A nanobody against an archaeal thioredoxin-like protein

The target is a thioredoxin-like fold domain-containing protein from an unclassified archaeon, and this sequence may be just one domain of it: MVLKSDRLFNSCKSMECRQKSRNERQAEVRIMTKKNANNNVLTVFTMPNCPNCPKVKEKCEEISKELGLEFKIVNIKEDPLEGLMYQVMETPSIALNDETLFFAENPSRAEIKKAIKMNLK

The binder is a 116-residue nanobody that starts as: QVQLVESGGGLVQPRGSLRLSCAASGFPVSSRLMSWYRQAPGKEREMVSTINRRSGDTNYSDSVKGRFTISRDNAKNTVYLHMNSLKPEDTAVYYCNAGAGSSAPWGQGTQVTVSS

The two are predicted to dock like this:
Amino acid sequence: MVLKSDRLFNSCKSMECRQKSRNERQAEVRIMTKKNANNNVLTVFTMPNCPNCPKVKEKCEEISKELGLEFKIVNIKEDPLEGLMYQVMETPSIALNDETLFFAENPSRAEIKKAIKMNLK
Amino acid sequence: QVQLVESGGGLVQPRGSLRLSCAASGFPVSSRLMSWYRQAPGKEREMVSTINRRSGDTNYSDSVKGRFTISRDNAKNTVYLHMNSLKPEDTAVYYCNAGAGSSAPWGQGTQVTVSS
């Protein structure tokens, strides 16, 4: 019943996993690990009282798990310098690595995925 | 006020070349990821190419990779799309934008028509 630490570790970090697995997920994890070999990071910028922020956070977290990306949330009221470095003045905004892809927008999951896949390192 | 103006489109024969220009005002083109999109009749607007703000790294959709080249001239605050080996399937209105979404106002675009 206890899963091997590789599988649990890979499940928690499967989007960024670098270790081999001995099941059918091995091929998917390796493909996702290959795609994220350069440690791509998906960032959602938020602030308090942001009606669209919960939906965008949820969509981006799901997408990050699907594509094997590191996922990060930045509250621009708590970290205004990080917001400025990404030229984010309004939320929600979405960035891949150091490039802001969507400024103050609630794009569809398909739109987010297309932009990410084209701009992966 | 942010403004992007596309130009350079026209009618071209298959396997021909064109260079599109995107003149930006209100922000430096080096301060944001810059993108080219196209929209063919009856189709959704699709991203064609991007250029990263700091690294200058370029990305292309599979349909144009190897044929199109994005570049920028920071002194002129302009982004270019050099299109080679043009095909009828490349017929579309071409737009530039900052970022990868619809948050910035779209310009009028520039029509590219590749005749048969």

Numbering is sequential along each chain, not by an antibody scheme. All structures here are models, and every verdict on binding comes from a calculation on the modelled interface, not from an experiment.

The site on the target comprises a strand region from Glu99 to Phe103, the loop residues Asp98 and Glu105 at either end, a patch around Met85, and a helix carrying Ala115, Met118 and Asn119. The nanobody's CDR3 pairs with the strand, while CDR2 and framework Met47 reach the helix. Each variant is compared with the parent sequence, the best design up to that point.

R53L, in CDR2, is predicted to destabilize the complex greatly. The binder's Arg53 hydrogen-bonds to the backbones of target Met85 and Asp98 and forms a salt bridge with Glu99. A leucine side chain can do neither, which probably explains why no reliable pose emerges.

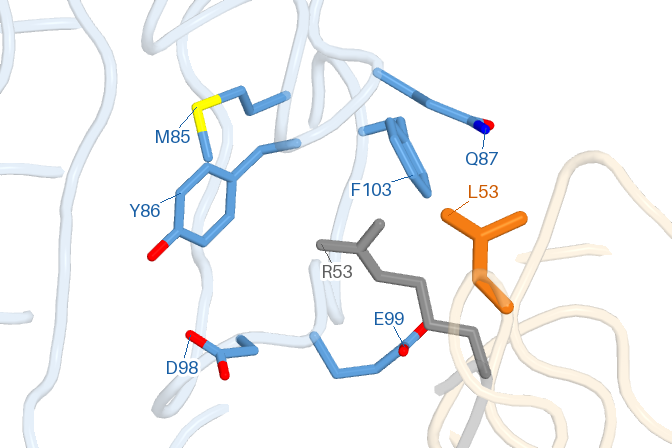
R53L near target Met85, Asp98 and Glu99, with the old side chain gray, the new one orange and target residues blue. These views use one predicted model apiece and draw its polar contacts as dashes; a bond that most other predictions lack is treated as absent in the text.

With R53D, predicted affinity is far lower, and again the nanobody finds no convincing placement. Aspartate is short, cannot donate hydrogen bonds to backbone carbonyls, and would likely be repelled by target Asp98 and Glu99.

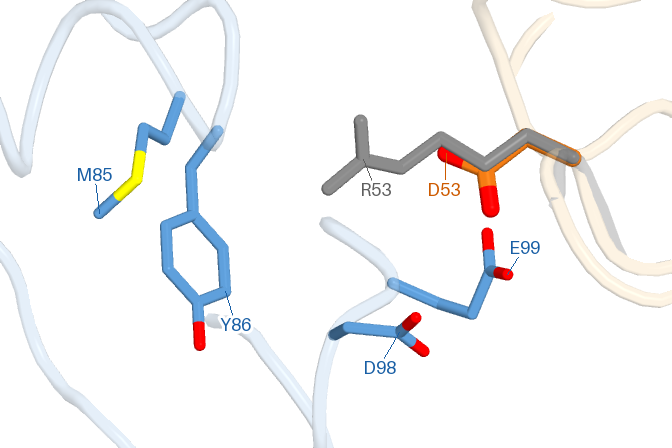
R53D laid onto the parent's pose, beside target Met85, Tyr86, Asp98 and Glu99.

S102R/S103D, in CDR3, lowers predicted affinity. Both serines hydrogen-bond through their backbones to target Glu105, and both bonds disappear. The new Arg102 pairs with target Glu90, and binder Glu46 with target Lys114, but Asp103 gives up the packing on target Phe103 and holds nothing steadily. The new salt bridges apparently fail to compensate, though neither change can be blamed alone.

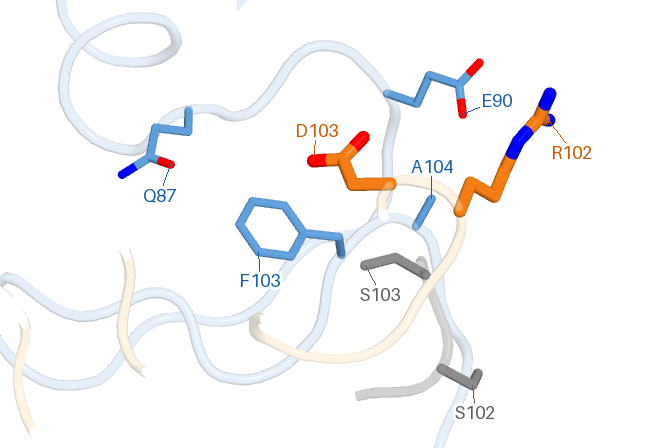
S102R/S103D near target Glu90, Phe103 and Ala104, with the old binder laid onto the new pose.

L33V/R53K is predicted to weaken binding severely, and no dependable pose remains. Valine shortens the CDR1 side chain that rests on target Glu99. Lysine keeps the charge at binder position 53 but lacks arginine's broad array of hydrogen-bond donors. Either loss could be responsible.

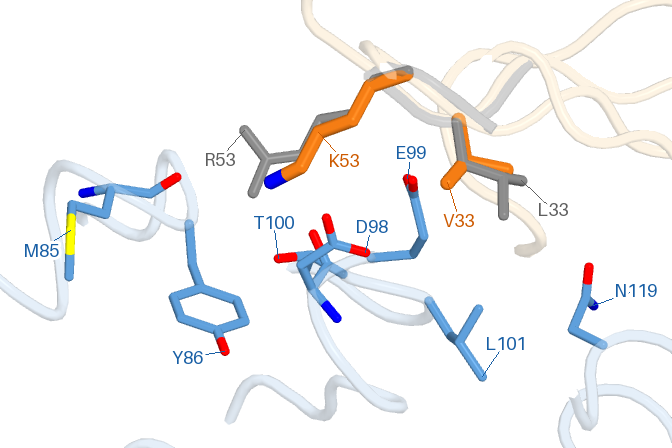
L33V/R53K laid onto the parent's pose, near target Met85, Asp98 and Glu99.

S103R leaves predicted affinity about the same. The binder trades its packing on target Phe103 and a backbone bond to Glu105 for a salt bridge with Glu90 and packing on Glu105, seemingly an even exchange. The starting design remains the parent.

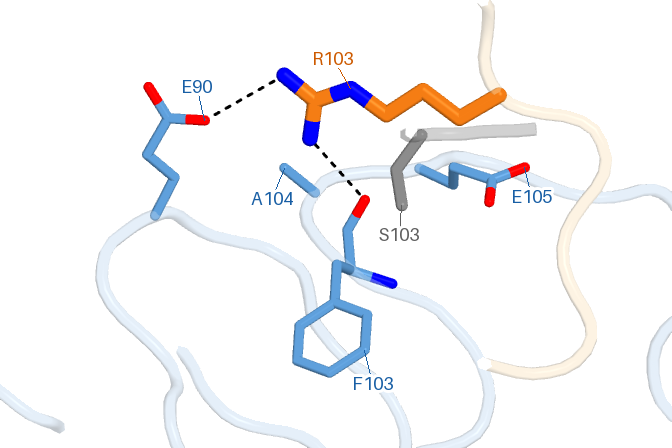
S103R near target Glu90, Phe103 and Glu105, with the old binder laid onto the new pose.

N52K, in CDR2, is predicted to stabilize the complex. The asparagine only rests on target Glu99. Lysine keeps that contact and also reaches Asn119, packing against it and hydrogen-bonding to its backbone, although binder Asn59 loses its own bond to that residue. A long, positive side chain plausibly suits this gap between an acidic strand and the helix end. The variant becomes the parent sequence.

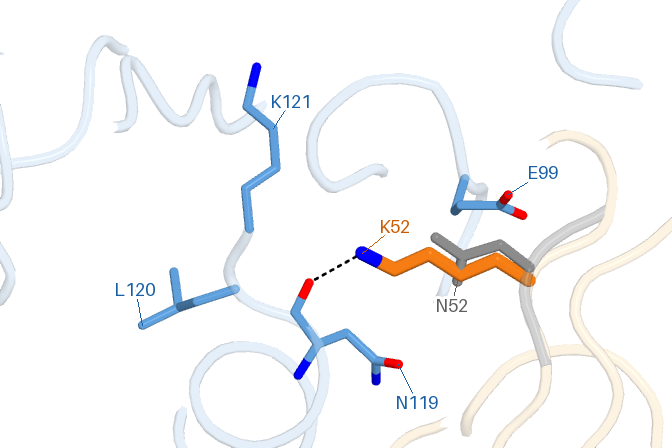
N52K with target Glu99, Asn119, Leu120 and Lys121.

For A100M, in CDR3, the predicted stability is essentially unchanged. The backbone pairing with target Leu101 survives, while packing moves from Leu101 and Phe102 to Ala115 and Met118 on the helix. Against that, binder Met47 leaves Ala115, Thr50 loses its bond to Asn119 and Arg53 loses its salt bridge. Gains and losses seem to cancel, and the change is not kept.

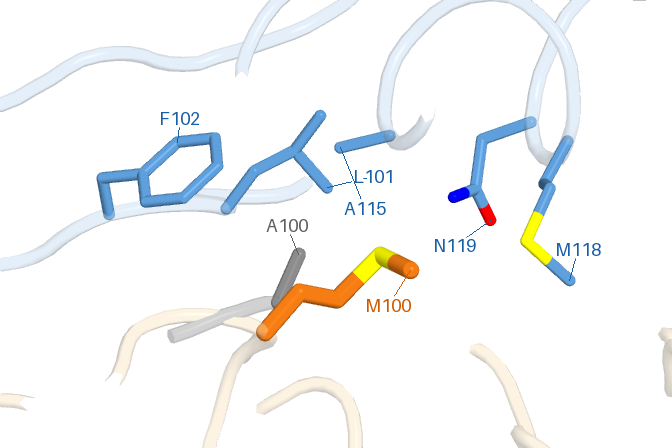
A100M among target Leu101, Phe102, Ala115 and Met118.

R32K, in CDR1, gives much higher predicted affinity. Arginine and lysine both lie against target Phe103, so the contacts do not explain a gain this large. The parent sequence now carries R32K/N52K.

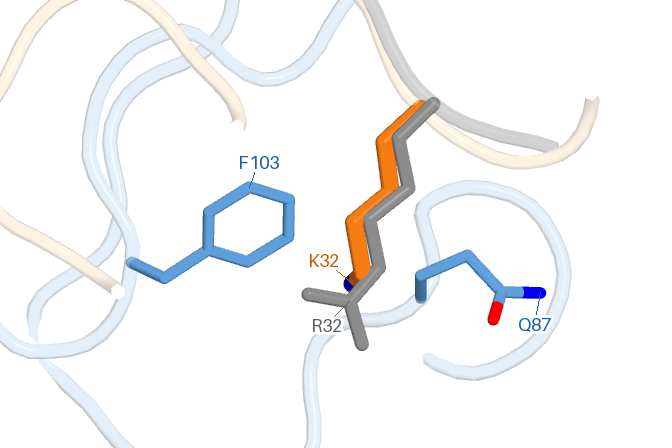
R32K beside target Gln87 and Phe103.

D57S/S102R is predicted to destabilize the complex. Binder position 57, in CDR2, has no lasting contact as either residue. In this parent, Ser102 bonds to target Glu105 through its side chain as well as its backbone, and arginine keeps just the backbone bond. That is a plausible cost, but this variant cannot separate the two changes.

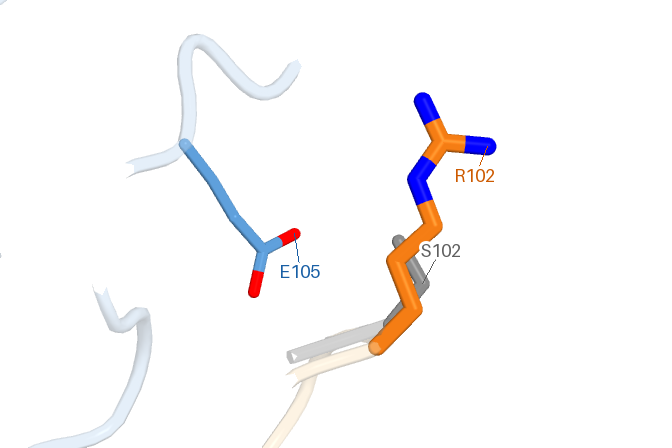
The S102R change of D57S/S102R, beside target Glu105.

S102R alone also lowers predicted affinity, so the loss does not require D57S. Arginine now forms a salt bridge with target Glu111, but the serine's side-chain bond to Glu105 goes, and binder Lys52 stops packing on Asn119. In this setting the ion pair appears to be worth less than what it displaces.

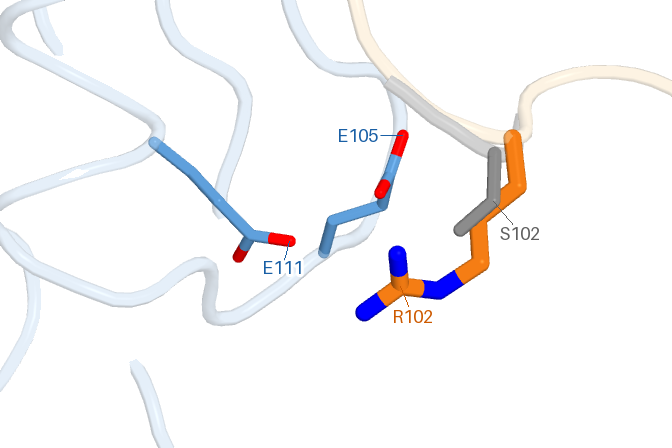
S102R with target Glu105 and Glu111.

S31T, in CDR1, makes no appreciable difference to predicted affinity. Threonine's extra methyl turns a glancing touch on target Gln87 into real packing, perhaps too peripheral to matter. Serine stays.

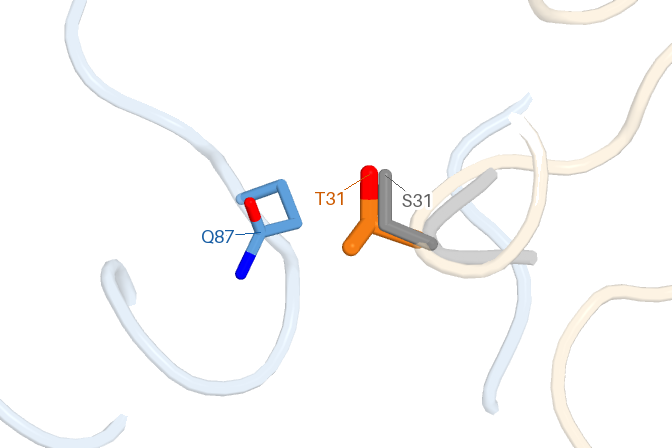
S31T beside target Gln87.

With A100L, the complex is predicted to be much less stable. The backbone pairing with target Leu101 and the packing on Leu101 and Ala115 vanish, leaving leucine just grazing Phe103. Binder Thr50 and Lys52 also lose contacts with Asn119. Since methionine was tolerated in an earlier parent, the trouble is probably leucine's branched shape more than its size.

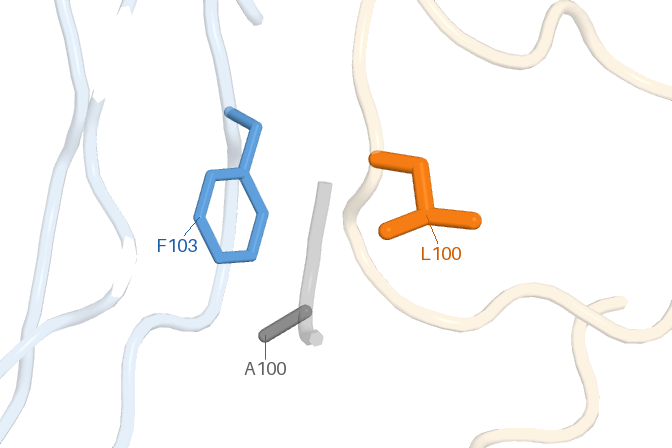
A100L near target Phe103, with the old binder laid onto the new pose.

S103E brings predicted affinity down. Glutamate packs on target Phe103 as serine does, and binder Ala100 even gains contact with Phe102, so the contacts offer little explanation. Repulsion from nearby target Glu105 would fit, given that arginine here was neutral and the variant with aspartate fared worse.

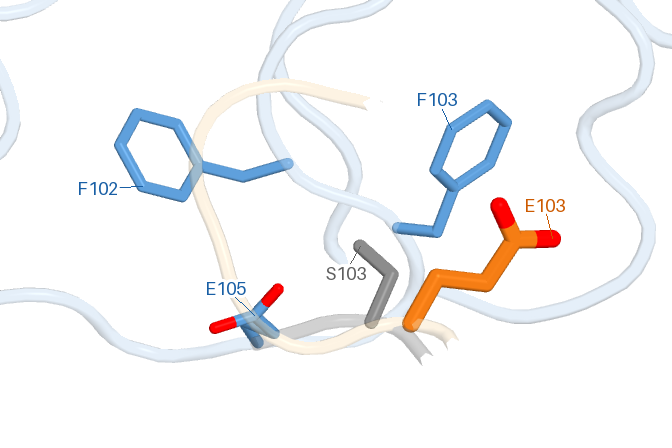
S103E with target Phe102, Phe103 and Glu105.

N59V, in CDR2, is predicted to destabilize the complex sharply, leaving no trustworthy pose. The asparagine packs on target Met118. Valine branches close to the backbone and has no polar group, so it may fit the helix end poorly, though the lost packing alone hardly accounts for so large an effect.

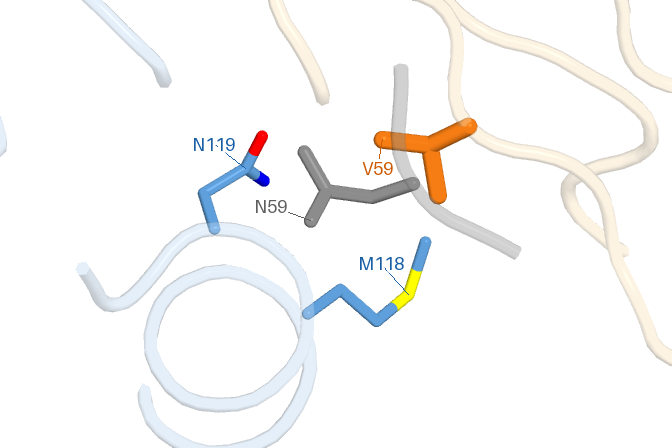
N59V near target Met118 and Asn119.

For G99F, in CDR3, predicted affinity is far lower, and the model cannot settle on a pose. The glycine only brushes target Thr100, Leu101 and Phe103, right beside the backbone pairing. There is probably no room for an aromatic ring.

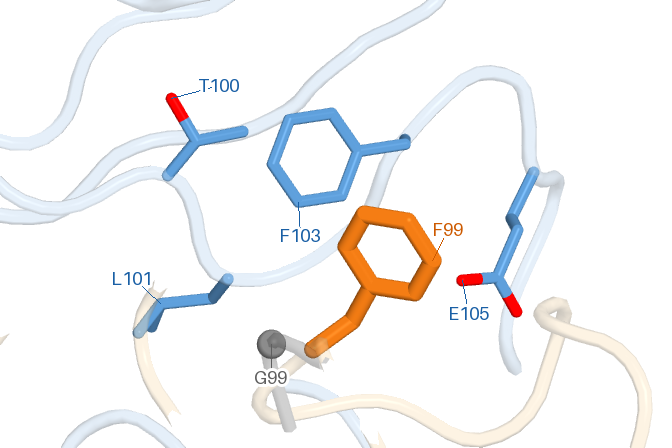
G99F laid onto the parent's pose, against target Thr100, Leu101 and Phe103.

A100M/S102R is predicted to stabilize the complex. Binder Met100 keeps the backbone pairing and packs on target Leu101, Ala115 and Met118. Arg102 keeps its backbone bond to Glu105 and forms a salt bridge with Glu111, and binder Ser31 and Lys32 settle against Gln87. In return, binder Met47 leaves Ala115 and Thr50 leaves Asn119. Arginine alone was harmful in this parent and methionine alone neutral in an earlier one, so the gain seems to depend on the combination, perhaps because both tie CDR3 to the same helix. Both changes are kept.

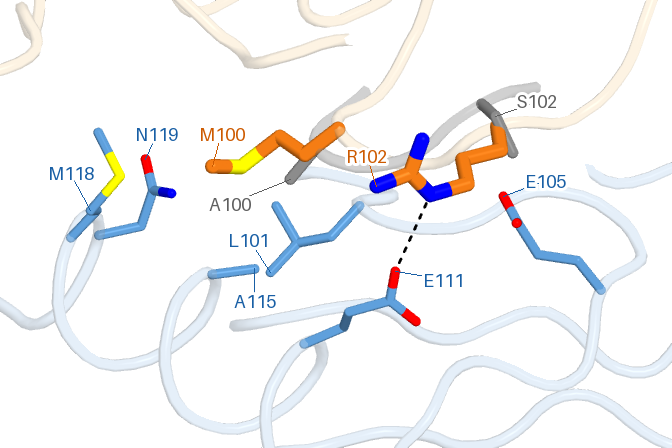
A100M/S102R with target Leu101, Glu105, Glu111, Ala115 and Met118.

The best design overall carries R32K/N52K/A100M/S102R. Its modelled interface is well defined, and its predicted affinity is far higher than at the start: QVQLVESGGGLVQPRGSLRLSCAASGFPVSSKLMSWYRQAPGKEREMVSTIKRRSGDTNYSDSVKGRFTISRDNAKNTVYLHMNSLKPEDTAVYYCNAGMGRSAPWGQGTQVTVSS

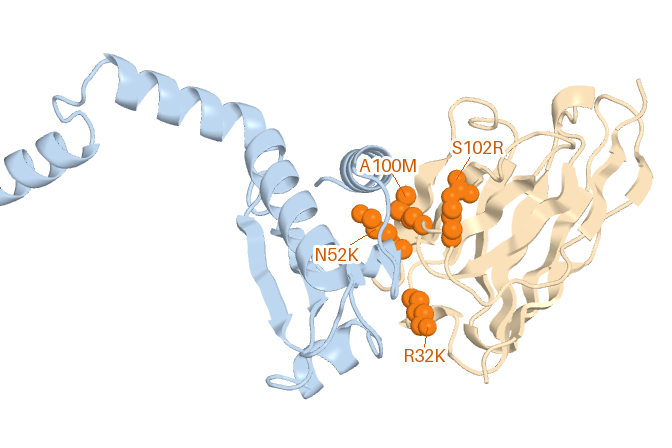
The whole final complex, with the target pale blue, the binder pale orange and side chains that differ from the start as orange spheres.

Against this target, the predictions favor positive residues in CDR2: arginine at binder position 53, bonding to the backbones of target Met85 and Asp98, and lysine at 52, spanning Glu99 and Asn119. They favor lysine over arginine at binder position 32, against target Phe103, and keeping the binder's Leu33 on Glu99 and Asn59 on Met118, although Leu33 was never changed alone.

In CDR3, they favor an intact backbone pairing with target Leu101, with glycine at binder position 99 and a flexible, unbranched methionine at 100. Arginine at 102, reaching target Glu111, is favored only alongside that methionine. The things to avoid are replacing the binder's Arg53, bulk at 99, leucine at 100, valine at 59 and acidic residues at 53 or 103. A new salt bridge is not by itself enough to raise predicted affinity.